# Designing a minibinder against a DUF4286 protein

The target is a DUF4286 domain-containing protein from the Bacteroidota/Chlorobiota group. Its site spans several strands, a helix and nearby loops.

Target sequence: MKIIYNVTVSIDHDVQAEWLTWMKVDHIPAVLATGCFLEAKLSKILAEESGGLAYSIQYLCQDADTLEMYQEKHAPELQNIHHAKYLGKYAAFRTILRVEEVFKK

Starting minibinder, 74 residues: QKSSSSFLAVSAYLDKDETDEEVAKYAARMLAVMRKQFGADAAVITFNNGEKLYITFEDGKYKVKFRGKEFELN

The binder's first strand makes a backbone hydrogen bond with target R94, its first helix covers target Y90 to F93, and the connecting loop meets the target helix around H83. All structures and outcomes here are model predictions, not experimental results.

Each mutant is made from the best design so far, called the reference. Residues belong to the binder unless marked as the target's.

## 1. V10->I and R29->M

This mutant is predicted to be a severely compromised binder, with no reliable pose. In the reference, strand residue V10 rests against target F93, while helix residue R29 forms a salt bridge with target D12 and hydrogen bonds with target S10 and K89. Methionine cannot replace those polar bonds, though either substitution could be responsible.

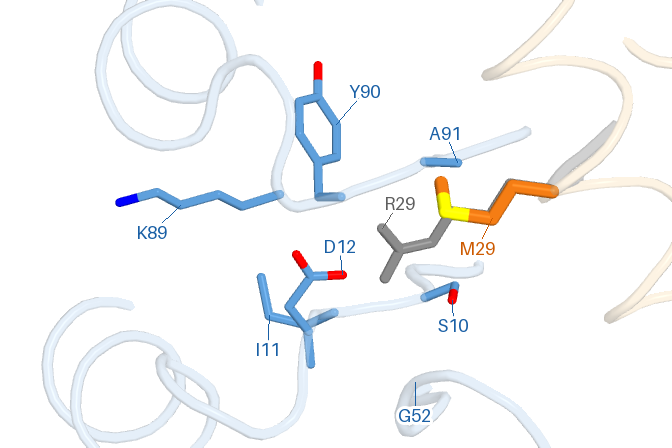
R29->M overlaid on the reference pose near target S10, D12 and K89, with the old side chain gray, the new one orange and target residues blue. Only one of the repeated predictions is pictured each time, with dashes for its possible hydrogen bonds; the text goes by what most predictions agree on, which may be fewer bonds.

## 2. V10->I and Q37->S

With V10->I and Q37->S, the binder is expected to bind far less avidly than the reference. No dependable pose emerges. Isoleucine may crowd target F93, or serine may be too short to keep helix residue Q37's contact with target I45.

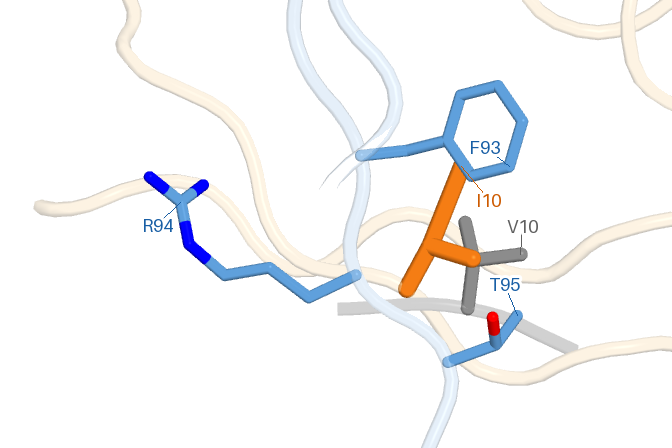
V10->I beside target F93, R94 and T95.

## 3. Y26->F and V33->S

For these two helix substitutions, predicted binding deteriorates sharply, and the binder's placement becomes uncertain. Phenylalanine lacks the hydroxyl with which Y26 can bond to the backbone of target A92, and serine gives up V33's nonpolar surface against target F93. Either loss could matter.

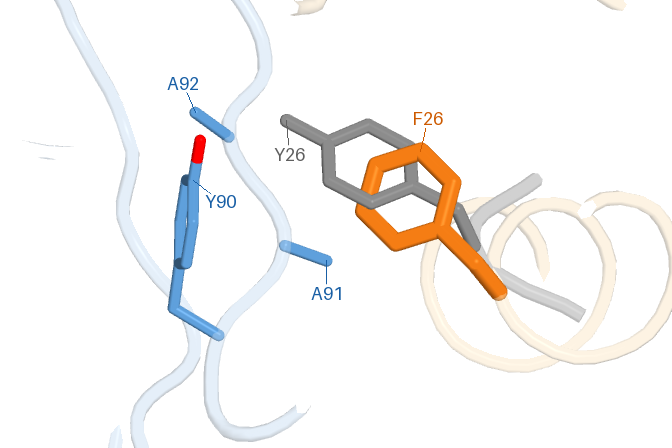
Y26->F beside target Y90, A91 and A92.

## 4. E18->D and M34->I

Relative to the reference, E18->D with M34->I is predicted to favor complex formation. The shorter loop residue D18 trades contact with target L87 for a hydrogen bond to target H83. In the helix, I34 still lies against target F93, while R29 loses its bond to the backbone of target K89. The gain may come from the new bond or the less flexible hydrophobic side chain. Both substitutions are carried forward.

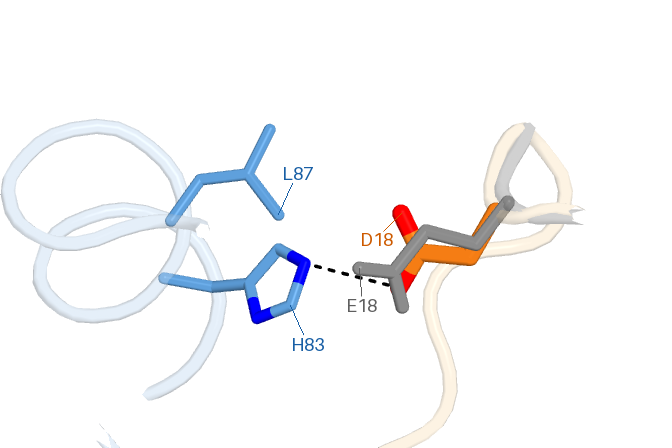
E18->D beside target H83 and L87.

## 5. V10->Q

Where V10->Q is made, predicted affinity slips. Position 10 stops packing against target F93 and takes over from S11 the backbone bond to target R94. R29 regains its bond to target K89, but this apparently cannot repay the lost hydrophobic contact.

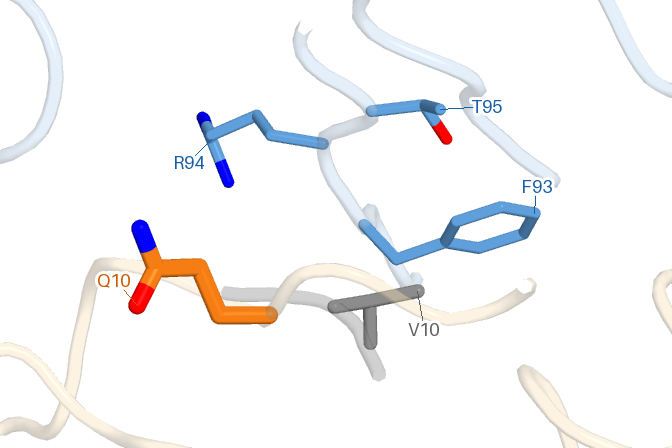
V10->Q beside target F93, R94 and T95.

## 6. M30->S

The M30->S mutant behaves as an improved binder in the prediction and becomes the reference. Methionine packs against target A92 and F93, whereas serine only grazes target A91 to F93. Contacts alone do not explain the gain; perhaps a smaller residue lets the helix settle more comfortably.

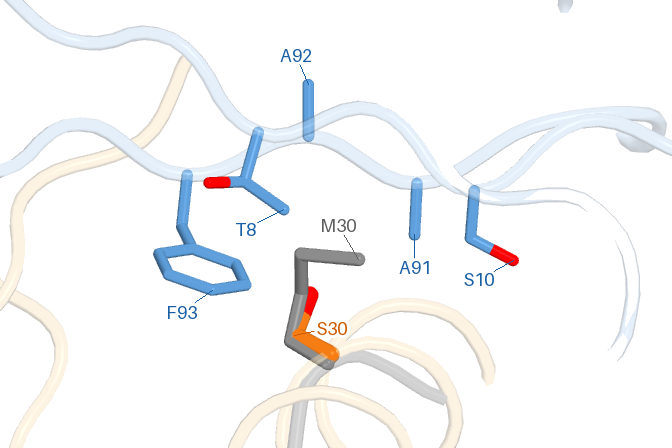
M30->S beside target A91, A92 and F93.

## 7. V10->W and Q37->V

This binder is expected to bind much less avidly than the reference, and it cannot be placed reliably. Tryptophan may be too bulky for valine's space against target F93 and T95, while shortening Q37 may disturb its contact with target I45.

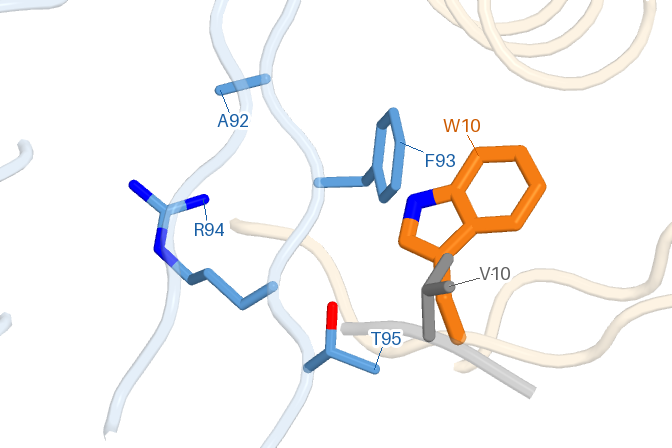
V10->W beside target A92 to T95.

## 8. S11->D and D18->L

With S11->D and D18->L, computed binding deteriorates steeply, leaving no trustworthy pose. Leucine cannot reproduce D18's hydrogen bond to target H83. Aspartate, generally a poor strand former, might also unsettle position 11's backbone pairing with target R94.

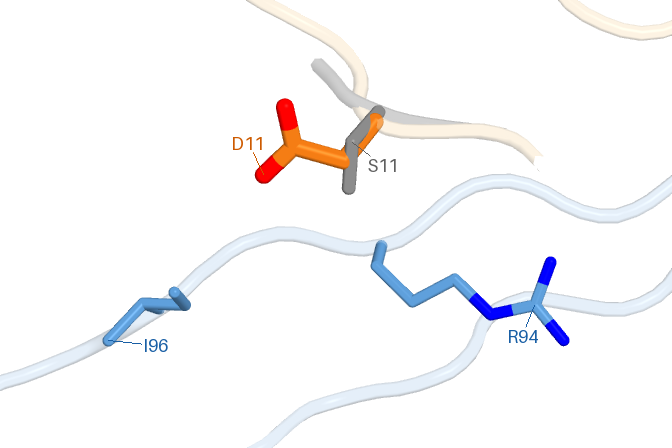
S11->D overlaid on the reference pose near target R94 and I96.

## 9. Y26->N and V33->L

Relative to the reference, this pair is predicted to strongly disfavor complex formation, and its pose is unresolved. Asparagine removes the ring that lies on target Y90 to A92, and leucine may fit against target F93 less well than valine. The two effects cannot be separated.

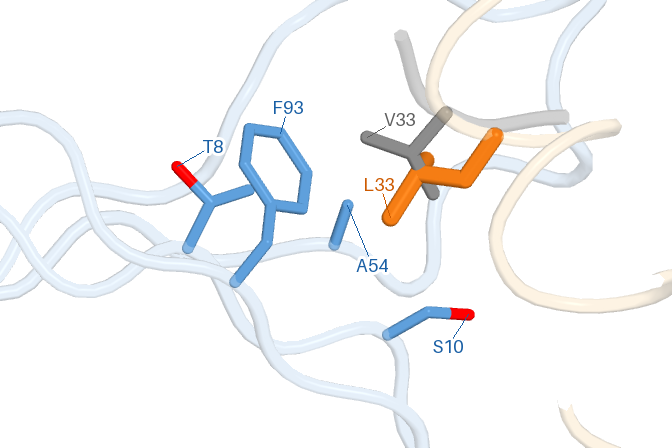
V33->L beside target T8, S10, A54 and F93.

## 10. Y26->S

Where Y26->S is made alone, predicted affinity plunges and no clear pose remains. This reference seems to depend on the tyrosine's packing along target Y90 to A92, its bond to the backbone of target A92, or both.

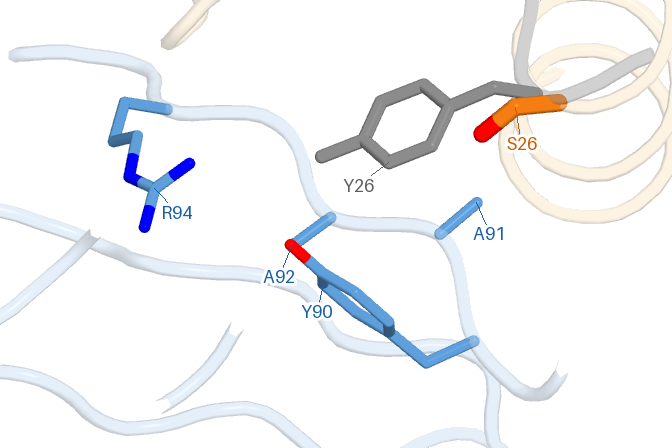
Y26->S overlaid on the reference pose near target Y90, A91 and A92.

## 11. D17->N and D18->E

This loop mutant is modelled as a weaker binder. Position 17 has no lasting target contact before or after. E18 keeps the bond to target H83 and reaches target L87, and D15 gains a bond to target H83. These added contacts do not explain the decline.

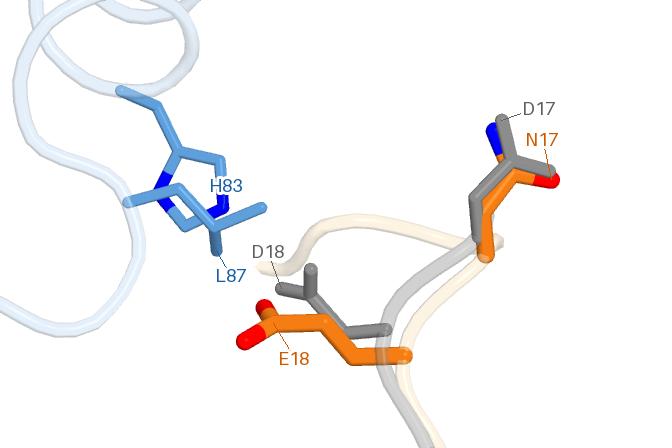
D17->N and D18->E with target H83 and L87.

## 12. K36->E

The binder with K36->E is expected to bind about as avidly as the reference. This helix lysine only brushes target S50, whereas glutamate contacts target A47 and E49 and bonds to the latter's backbone. Repulsion from the like charge of target E49 may cancel the benefit. The reference keeps K36.

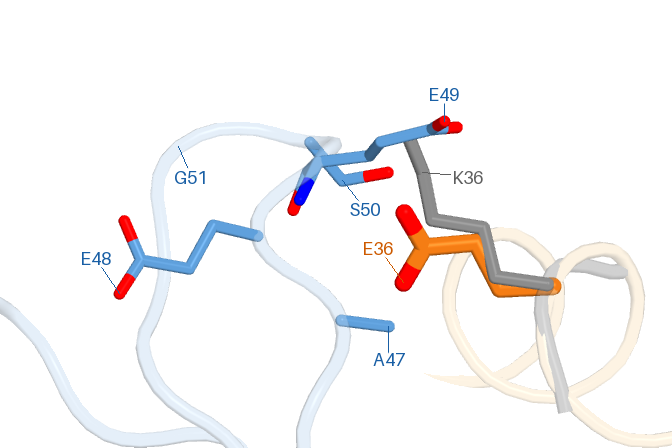
K36->E beside target A47 to G51.

## 13. S11->I and D18->S

For S11->I with D18->S, predicted binding deteriorates. I11 keeps the backbone bond to target R94 and adds packing against target I96. S18 loses hold of target H83, although D15 picks up a bond to it. Losing aspartate 18 is a plausible cause, but it is not isolated.

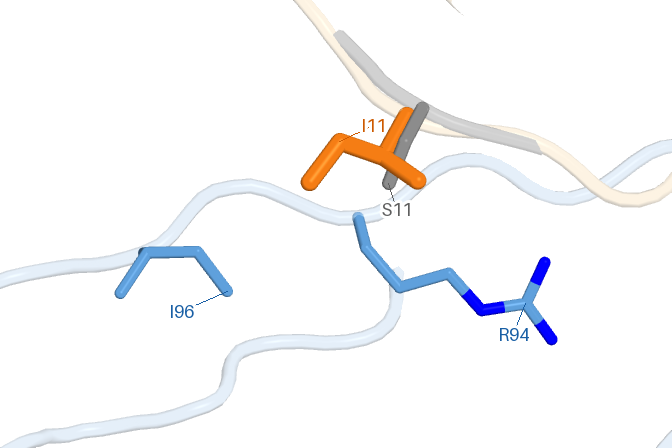
S11->I beside target R94 and I96.

## 14. R29->S

Relative to the reference, R29->S greatly disfavors the modelled complex, which has no reliable pose. Serine has neither the charge to pair with target D12 nor arginine's reach across target S10, Y90 and A91. This single substitution suggests that R29 is an anchor.

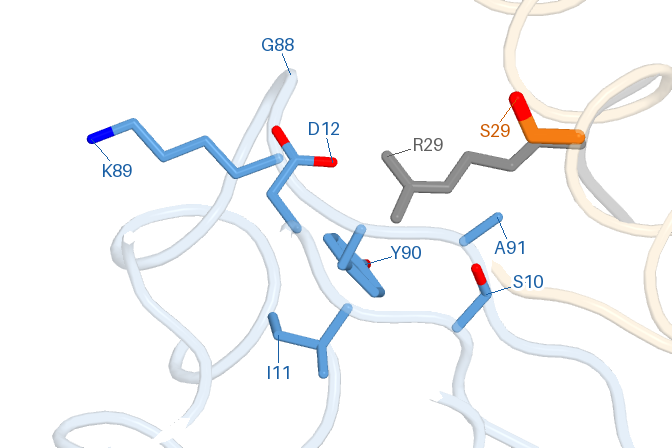
R29->S overlaid on the reference pose near target S10, D12, Y90 and A91.

## 15. D15->A and Y26->S

Where D15->A and Y26->S are made together, predicted affinity climbs, and both are kept. Loop residue 15 now only skims target H83. S26 loses the bond to target A92 and lightly touches target Y90 and A91, while S30 gains packing against target F93.

Compare mutant 10, where Y26->S alone is predicted to be very damaging to the same reference. Adding D15->A reverses that outcome, although its effect by itself is unknown. The helix may sit slightly differently, but the contacts offer no clear mechanism.

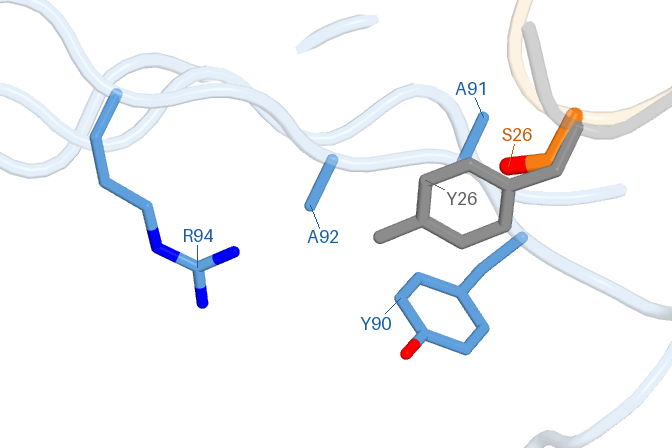
Y26->S beside target Y90, A91, A92 and R94.

## 16. S26->V and R29->T

This mutant is predicted to be a badly compromised binder, without a dependable pose. Threonine cannot form the salt bridge to target D12, which echoes mutant 14. Valine near target Y90 and A91 may contribute too, and both new residues are beta-branched, a shape that helices tend to disfavor.

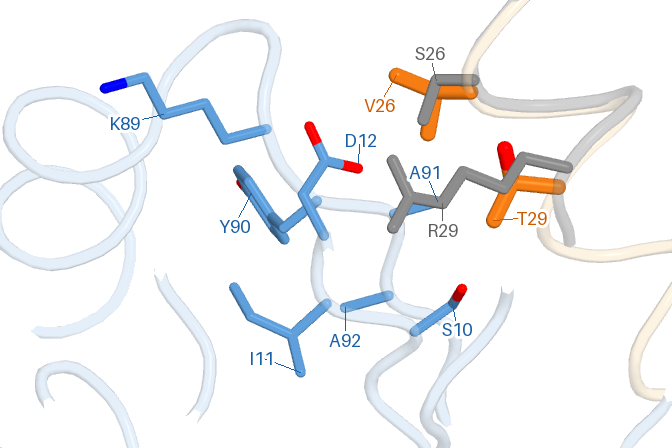
S26->V and R29->T overlaid on the reference pose near target S10, D12, Y90 and A91.

## What this target wants from a binder

The best design is mutant 15, carrying D15->A, E18->D, Y26->S, M30->S and M34->I. It is predicted to bind far better than the start, with a confidently modelled interface.

Final sequence: QKSSSSFLAVSAYLAKDDTDEEVAKSAARSLAVIRKQFGADAAVITFNNGEKLYITFEDGKYKVKFRGKEFELN

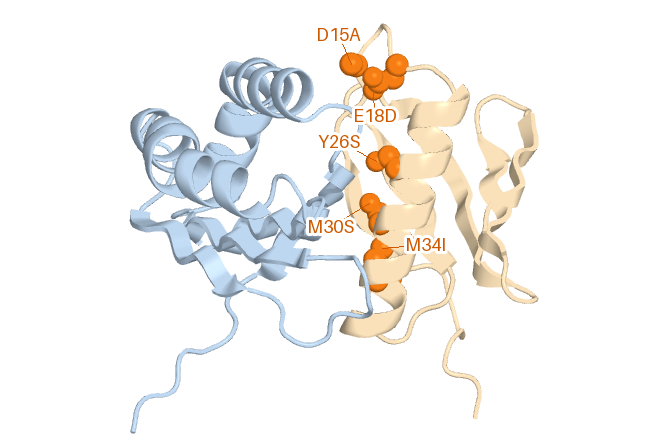
The final complex, with the target pale blue, the binder pale orange and side chains that differ from the start as orange spheres.

The predictions favor a hydrophobic cluster around target F93, built from V10, V33, I34 and F38, with a small serine at position 30. Polar bonds flank it: R29 engages target S10 and D12, the S11 backbone pairs with target R94, Y13 bonds to target N80, and D18 bonds to target H83. Q37 adds packing against target I45.

They disfavor replacing arginine 29 or putting glutamine at position 10. Larger hydrophobic residues at 10 and replacements of D18, V33 or Q37 also fare poorly, though only paired substitutions support this. Serine at 26 is favored only alongside alanine at 15, so avoid trimming that tyrosine to serine on its own.